Tuning a minibinder against 3-hydroxyacyl-ACP dehydratase

The target is 3-hydroxyacyl-ACP dehydratase from Bacteroidota.

Target sequence: MLLKDFYTILEIDKKDIDNATALIELNKNHEIYKGHFPNNPVVPGVCLTQLIKEIIEVIEKKDLMLVYADYIKFMAIVNPEINNKLYIDLKIKVKENNNIQVTSETHFNGTVFYKFKGDFKAK

Starting binder sequence: MTKEQLKEAYEELIKVLKEKGYKYSALADDDLPIIVLKTKDGNSYDVYLGLNIMILLQLDENGLYQVAIFNDNPEKAMKEFIEFLKQ

Predicted starting complex, target first:
């Protein structure tokens, strides 16, 4: 689990049984940005993936592990000095084997940063 | 990968990063190691291990992530990445 000082969840809106949107705020002063990268902060790509997992864990009230990724696409770099708030749109399907398939898009103010599709399993 | 295999893979990766002097950060306190590392030539790699999956990301000079997803045999992929880091 990411350290909680990396981001905060501002809102989760369950639009319906299969769809949710989260709004999160990044801590632009997080220590990771000192080395990633000096004077040019970039949210690490794996952190964008881990955010998806952690938000699904809140929604589903389960501890999860990633077990499969269909695709991971980075459309633009997230610089938290420029974009410290992110919307995460989530389509959530609980499969017959109880694995959770997630399709997601991370965006803000008309820019898409990250797309993910994959499966999680309860621990 | 079992929890024990994930722990062993994580420990070996960290050992190599320390021995070779790589700058790195570990970003999670759970069973899933999340490592961000930087090589001396300026390349950045992200490593994510899950149950039977490894994700390896490289941020290139154009600010684009190159993505490798290993949905099968993540143990082999991690071993190969560790050998790459030793070079």
């Amino acid at each position: 689990m990411l350290l909680k000082d990396f981001y905060t969840i501002l809102e989760i809106d369950k639009k319906d049984i299969d769809n949710a949107t989260a709004l999160i705020e990044l801590n632009k002063n997080h220590e990771i940005y000192k080395g990633h990268f000096p004077n040019n902060p970039v949210v690490p790509g794996v952190c964008l993936t881990q955010l998806i997992k952690e938000i699904i864990e809140v929604i589903e009230k389960k501890d999860l592990m990633l077990v499969y990724a269909d695709y991971i696409k980075f459309m633009a770099i997230v610089n938290p000095e420029i974009n410290n708030k992110l919307y995460i749109d989530l389509k959530i399907k609980v499969k017959e084997n109880n694995n959770i398939q997630v399709t997601s898009e991370t965006h803000f103010n008309g820019t898409v940063f990250y797309k993910f599709k994959g499966d999680f399993k309860a621990k | 990968m079992t929890k024990e295999q994930l722990k062993e893979a994580y420990e070996e990766l960290i050992k190599v990063l320390k021995e070779k002097g790589y700058k790195y950060s570990a970003l999670a306190d759970d069973d899933l190691p999340i490592i961000v590392l930087k090589t001396k030539d300026g390349n950045s790699y992200d490593v994510y291990l899950g149950l039977n999956i490894m994700i390896l990301l490289q941020l290139d000079e154009n600010g684009l992530y190159q993505v490798a997803i290993f949905n099968d045999n993540p143990e082999k992929a991690m071993k190969e990445f560790i050998e790459f880091l030793k070079q």

All structures and effects described here come from computer prediction, and none has been confirmed by experiment.

What does I53->M do in a binder loop? Prediction: it is tolerated. Isoleucine lies along target L66, V67, Y68 and A69, while methionine touches only L66 and V67. A flexible, greasy side chain seems an adequate stand-in, but with no gain, the starting design remains the parent sequence.

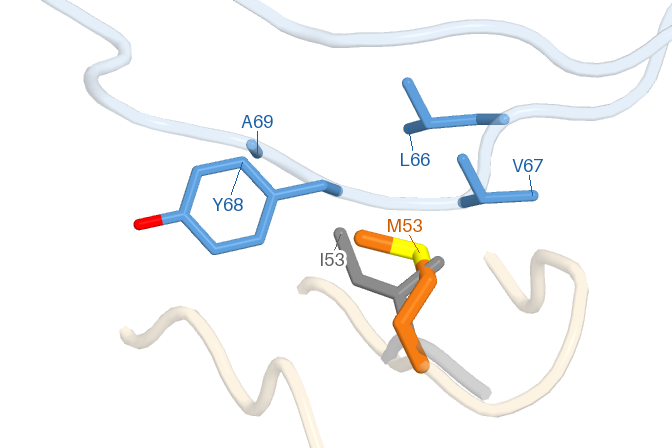
I53->M beside target L66, V67, Y68 and A69, with the old side chain in gray, the new one in orange and target residues in blue. The close-ups each come from a single predicted structure, whose polar contacts are dashed; the description keeps to bonds found in a majority of the models.

How about I69->V, in the binder's fifth strand? Prediction: binding is essentially unchanged. Valine, one carbon shorter, gives up target A69 and Y71 but still meets I72, so the extra reach appears dispensable. The parent sequence stays as it is.

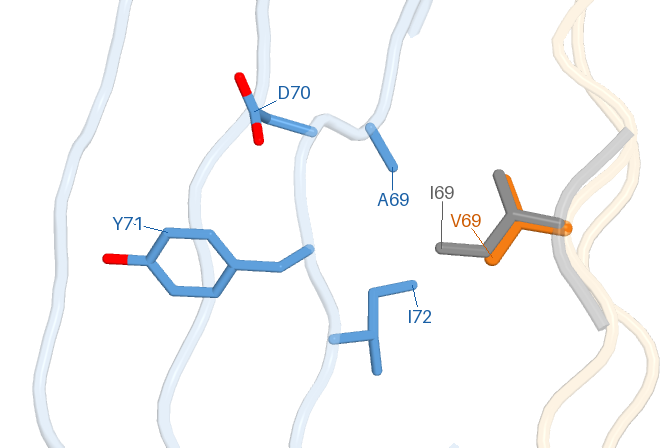
I69->V with target A69, D70, Y71 and I72.

What if L51->V, L57->I, I69->V and N71->Q are made together? Prediction: the set weakens binding and is dropped. Binder V51 loses target V67 and a backbone hydrogen bond to L66, and V69 only grazes the target. Binder I57 and Q71 preserve their predecessors' contacts. Thinner packing along the target's strands may be responsible, though no single substitution can be blamed.

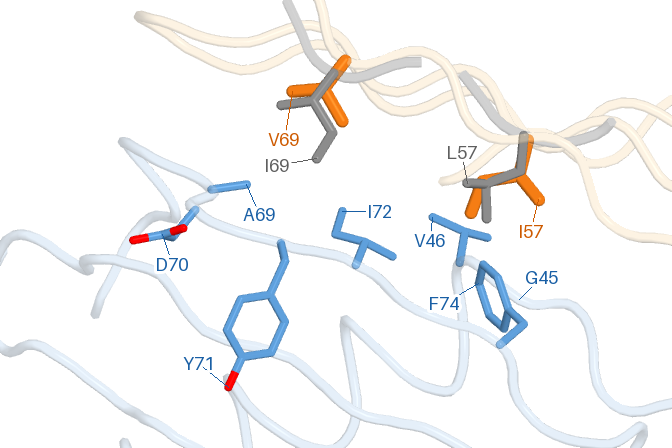
L57->I and I69->V near target G45, V46, A69, Y71, I72 and F74.

Next, what comes of L27->Y, D31->F, L57->F and Y65->N? Prediction: this step is damaging. The binder shifts on the target, and its residue 27 moves from target I32 to L2. Binder F31 cannot form the aspartate's salt bridge to target K123, and N65 loses the tyrosine's contact with I77 and hydrogen bond to the G45 backbone. Binder F57 adds target I72, evidently too little to compensate, and the set is discarded.

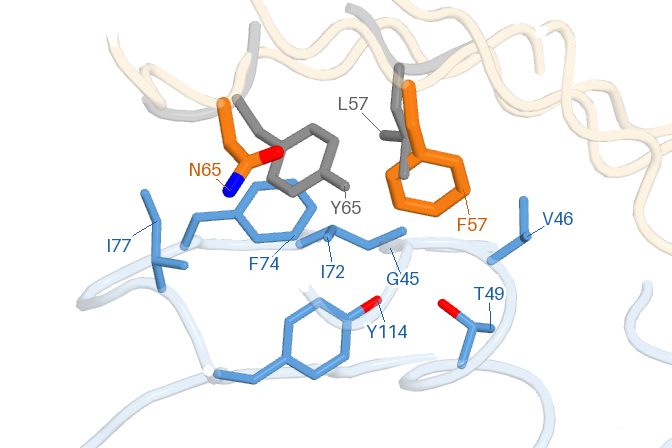
L57->F and Y65->N among target G45, V46, I72, F74 and I77.

What happens with L32->E, in the loop after the binder's first strand? Prediction: it strengthens binding. Leucine rests against target K53 and M65; glutamate keeps the M65 contact and forms a salt bridge with K53. An acid probably suits a spot beside a lysine better than a hydrocarbon does, even though binder Y48 and L51 lose hydrogen bonds. This design becomes the parent sequence.

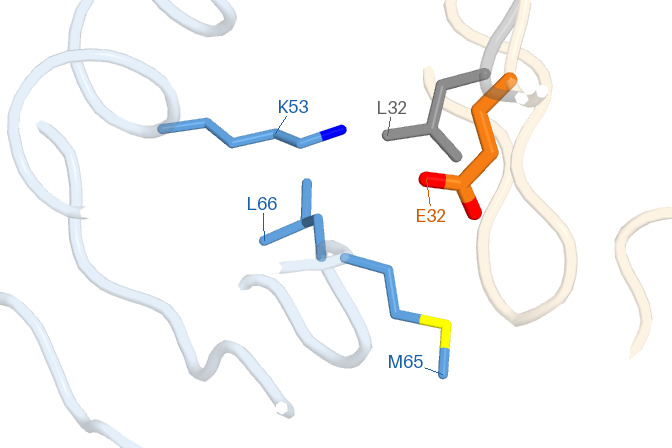
L32->E with target K53, M65 and L66.

How does the binder respond to A26->S, Y48->E, I53->V and Y65->R? Prediction: binding weakens, so none is kept. Binder E48 loses the tyrosine's contact with target L66, and R65 finds no stable partner where tyrosine met G45, F74 and I77. Binder V53 trades target A69 for V67, and S26 is clear of the target. Putting charges in place of rings on largely nonpolar surfaces is a plausible cause, and binder D46 also loses its hydrogen bonds to the target backbone.

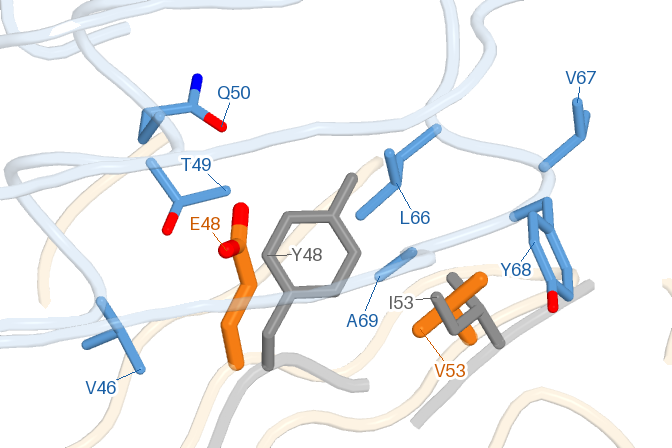
I53->V and Y48->E near target V46, Q50, L66, V67, Y68 and A69.

Does D72->N, in a binder loop, make a difference? Prediction: it is neutral. Neither side chain makes lasting contact with the target, which probably explains why removing the charge matters so little. The parent sequence keeps D72.

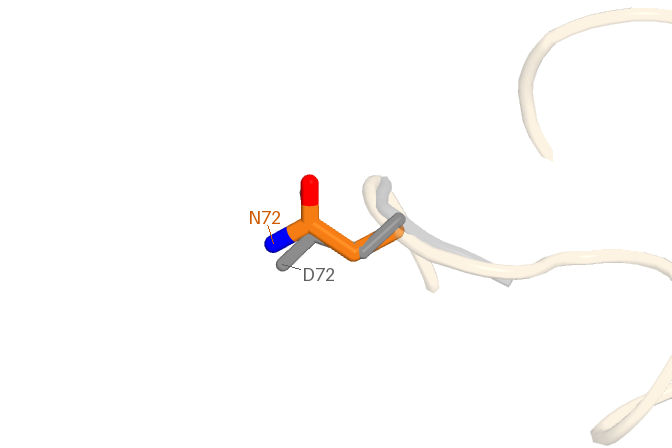
D72->N, with no target residue close enough to be drawn.

What about V36->T, N52->S, L57->K and Y65->H? Prediction: the combination is damaging and goes no further. Binder T36 and S52 retain the old contacts, but K57 and H65 each touch only target F74. Leucine also covered target G45 and V46, and tyrosine reached G45 and I77. This patch seems to prefer nonpolar bulk to a charged chain or a smaller polar ring.

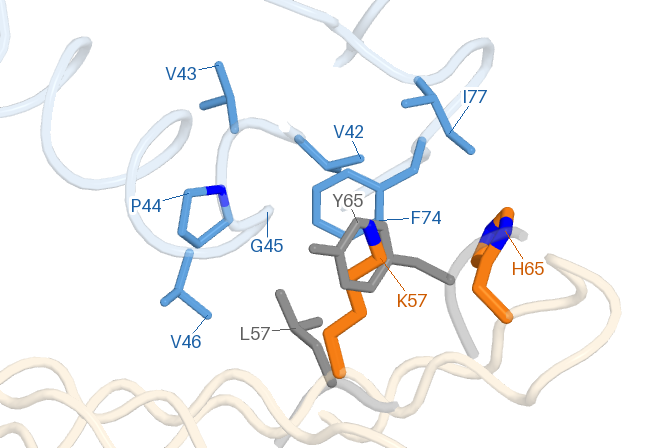
Y65->H and L57->K around target G45, V46, F74 and I77.

How does V36->E fare in the binder's second strand? Prediction: the substitution is tolerated. Glutamate stays against target H36 and exchanges P44 for I32, while binder Y65 picks up P44. The new charge forms no salt bridge and brings no benefit, so valine stays.

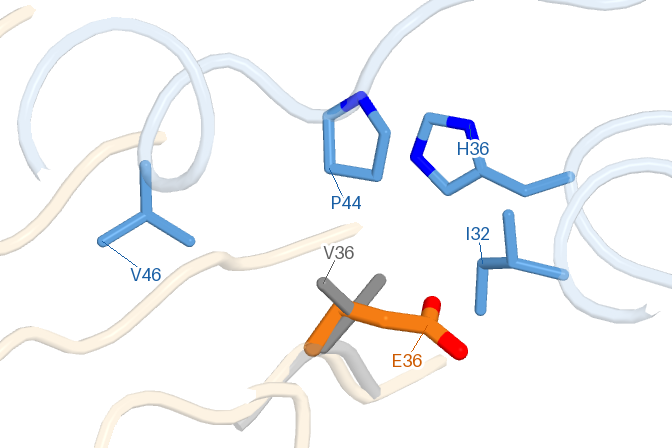
V36->E beside target I32, H36, P44 and V46.

What follows from S25->G, A26->G, D46->S and L59->A? Prediction: binding weakens sharply, and the parent sequence stands. Aspartate at binder 46 accepts hydrogen bonds from the backbone of target G45 and V46, at the start of a helix, where exposed NH groups welcome a negative charge. Serine loses these bonds, and binder A59 only brushes target F37. The glycines had little contact to lose but may loosen the first strand, so several causes are possible.

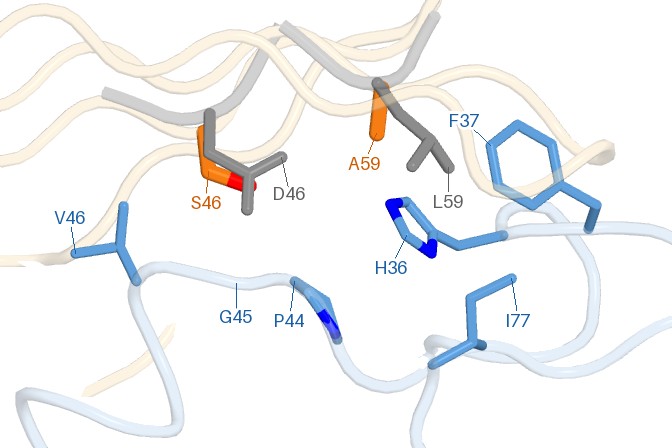
D46->S and L59->A near target F37, P44, G45 and V46.

What is the effect of L51->Q, in a binder loop? Prediction: binding holds about steady. In this parent sequence leucine only skims target M65, and glutamine does the same, so the side chain seems to contribute little. The substitution is not adopted.

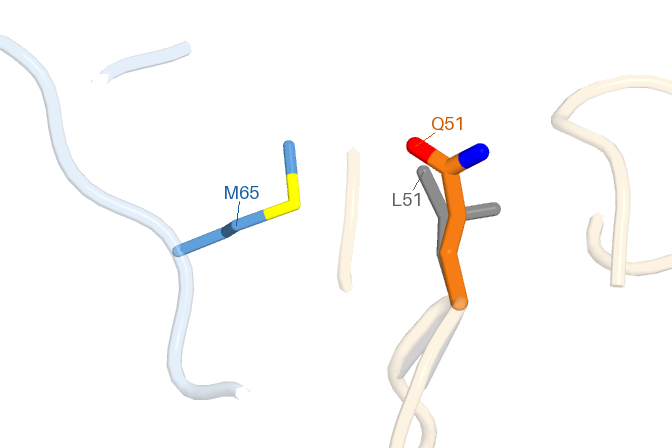
L51->Q next to target M65.

And I53->F, in the same loop? Prediction: it is severely damaging and is left behind. Isoleucine touches target L66, Y68 and A69, but phenylalanine touches only L66, and binder V67 loses target I72. Methionine also gave up Y68 and A69 and was tolerated, so those losses are an incomplete explanation. The wide, rigid ring may fit poorly where a slimmer chain can settle.

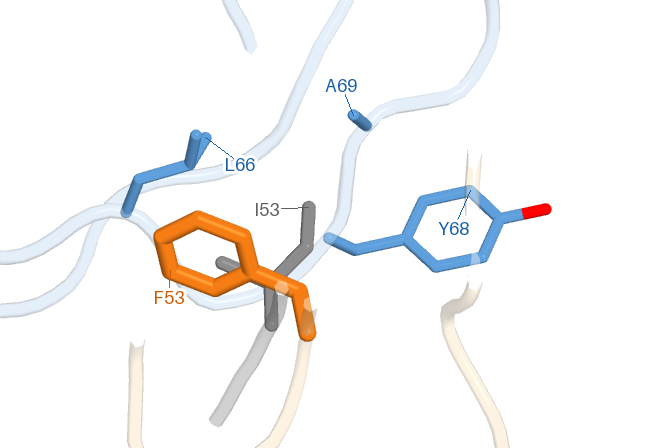
I53->F with target L66, Y68 and A69.

What do K7->R, S44->A, D46->E and F70->N do together? Prediction: they are advantageous, and all four enter the parent sequence. Binder E46 retains the hydrogen bonds to the backbone of target G45 and V46 and adds contact with P44. Binder A44 sits against target F37 as serine did, while R7 and N70 make no lasting contact. The glutamate is a candidate for the gain, but this step alone cannot establish that.

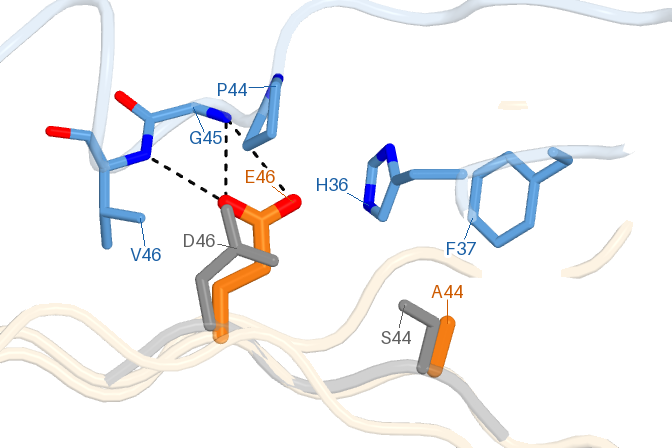
D46->E and S44->A by target H36, F37, P44, G45 and V46.

How do A44->R, I53->M, L57->F and N71->Y turn out? Prediction: they weaken binding and are set aside. Binder R44 adds hydrogen bonds to target H36 and the V42 backbone, F57 adds I72, and Y71 preserves the asparagine's contacts. However, binder M53 loses target Y68 and A69, and binder I69 loses A69 and Y71. The contacts give no clear cause, though the larger side chains may disturb the overall fit.

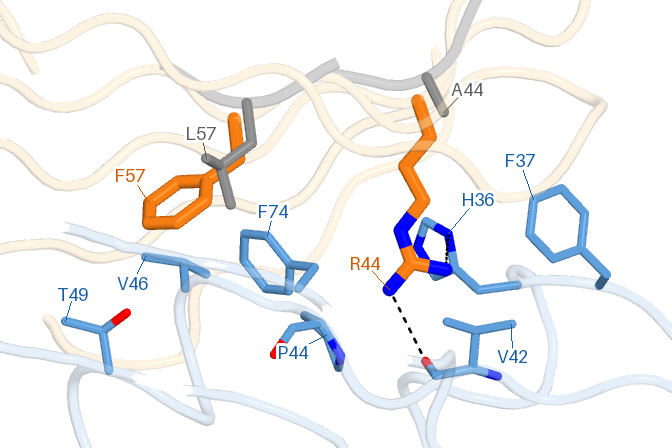
L57->F and A44->R near target H36, F37, V42, V46 and F74.

What if E46->D restores the original residue in the binder's third strand? Prediction: the reversal is damaging, so glutamate stays. Aspartate still bonds to the backbone of target G45 and V46, but here it misses P44. Because it is made alone, this substitution supports a role for E46 in the earlier gain. The extra methylene may let the acid sit more comfortably at the end of the helix.

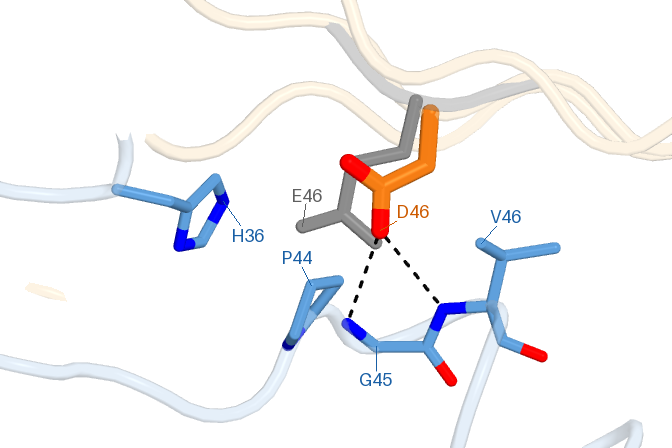
E46->D with target H36, P44, G45 and V46.

What does K38->T do in the binder's second strand? Prediction: it is advantageous and joins the parent sequence. Lysine only grazes target F37 and threonine makes no stable contact, so the effect looks indirect. Binder E32 switches its salt bridge from target K53 to K123, and binder L27 gains L2 while losing L3 and P44. The second strand now presents I35 and L37 to the target, where earlier models used I34 and V36. Threonine favors strands and may help this arrangement settle.

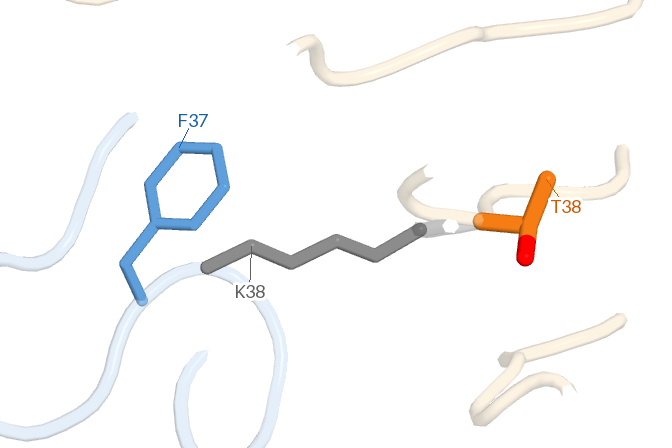
K38->T near target F37.

Where do A28->P, V47->L, I55->L and N71->I lead? Prediction: binding weakens, and the set is not retained. Binder I71 stays against target Y68 but loses the hydrogen bond to the A69 backbone, which a hydrocarbon side chain cannot supply. Binder L55 still meets target I72, L47 remains marginal, and P28 loses a faint contact with L2. Nearby, binder E32, P33 and I35 each lose a contact, perhaps because proline reshapes the loop.

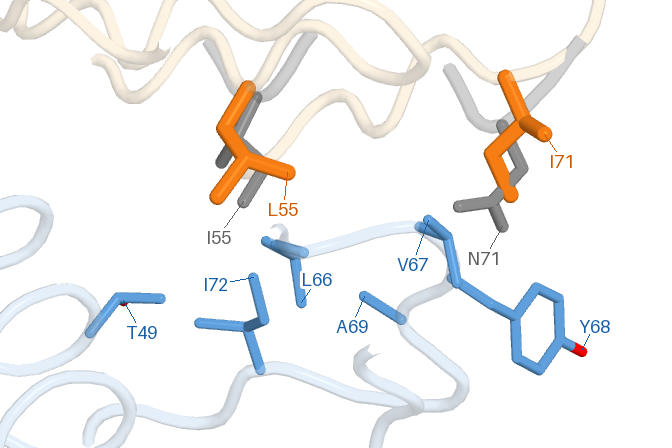
N71->I and I55->L along target L66, V67, Y68, A69 and I72.

What results from L37->A, E46->Q, Y48->F and I69->M? Prediction: this step is heavily damaging and is discarded. Binder A37 loses target I32, H36 and P44, and M69 loses A69, Y71 and I72. Without a hydroxyl, binder F48 cannot hydrogen-bond to target Q50, while Q46 keeps its backbone bonds but lacks the charge. Losses at several sites probably add up.

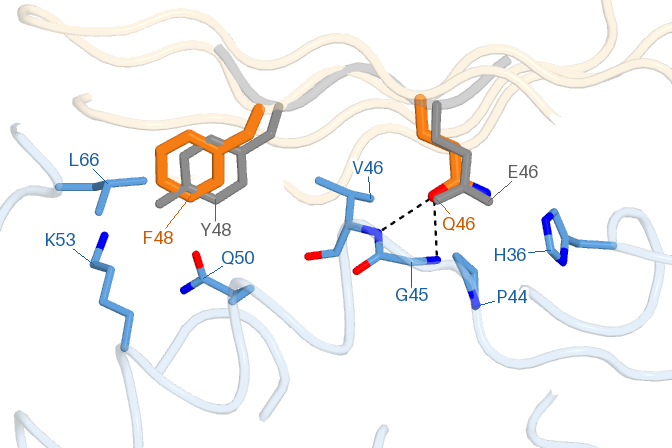
E46->Q and Y48->F around target H36, P44, G45, V46, Q50 and L66.

How does the design take E32->L, E46->D, L57->A and N71->Q? Prediction: it binds much more weakly, so the parent sequence is unchanged. Binder L32 loses its salt bridge and hydrogen bond to target K123, and A57 reaches F74 but no longer G45 or V46. Binder D46 and Q71 preserve the old contacts, including target P44, so that contact cannot fully explain the preference for E46. Undoing two favorable substitutions while shrinking a central leucine likely accounts for the drop.

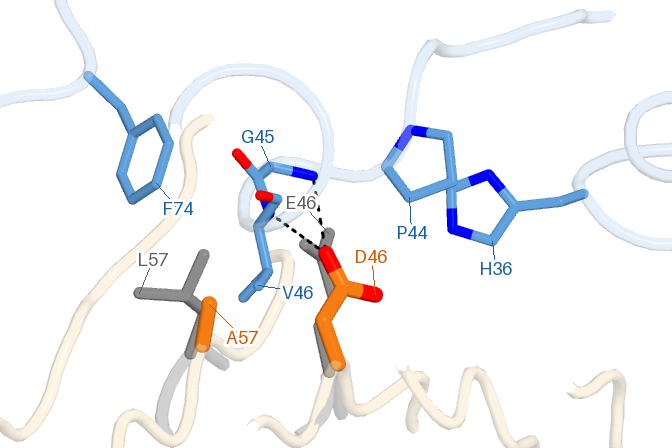
E46->D and L57->A near target P44, G45, V46 and F74.

The best design overall carries K7->R, L32->E, K38->T, S44->A, D46->E and F70->N. It is predicted to bind far better than the starting design, with a confidently modelled interface.

Final binder sequence: MTKEQLREAYEELIKVLKEKGYKYSALADDDEPIIVLTTKDGNAYEVYLGLNIMILLQLDENGLYQVAINNDNPEKAMKEFIEFLKQ

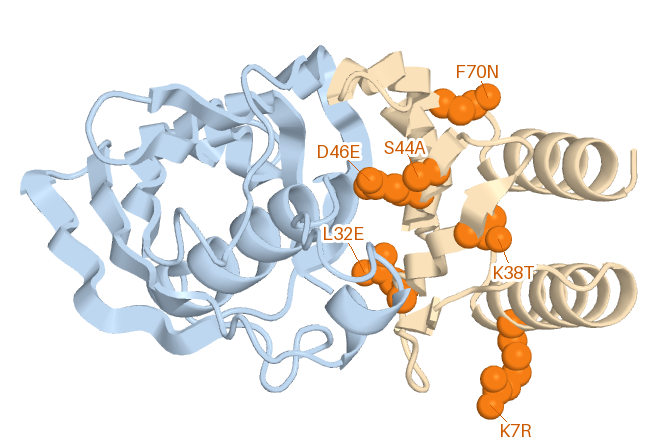
The final complex, with the target in pale blue, the binder in pale orange and side chains that differ from the start as orange spheres.

For this target, the predictions favor acidic anchors alongside a mostly nonpolar face. The clearest preferences are glutamate at binder 46, bonded to the backbone of target G45 and V46, and glutamate at binder 32, within reach of target K53 or K123. Threonine is favored over lysine at binder 38, apparently indirectly.

The nonpolar face uses binder I35 against target V46, L37 against I32 and P44, I53 along L66, Y68 and A69, I55 and I69 against I72, L57 over V46 and F74, and L59 against F37. Binder Y48 and Y65 combine ring packing with hydrogen bonds to target Q50 and G45, and N71 bonds to the A69 backbone. Support for most of these comes from grouped substitutions, so their individual importance is less certain.

The predictions argue against phenylalanine at binder 53 and aspartate at 46 and, more tentatively, against shrinking L37, L57 or L59 or placing charges at 48, 57 or 65. The single substitutions tried at binder 36, 51, 69 and 72 are predicted to be tolerated but offer no gain.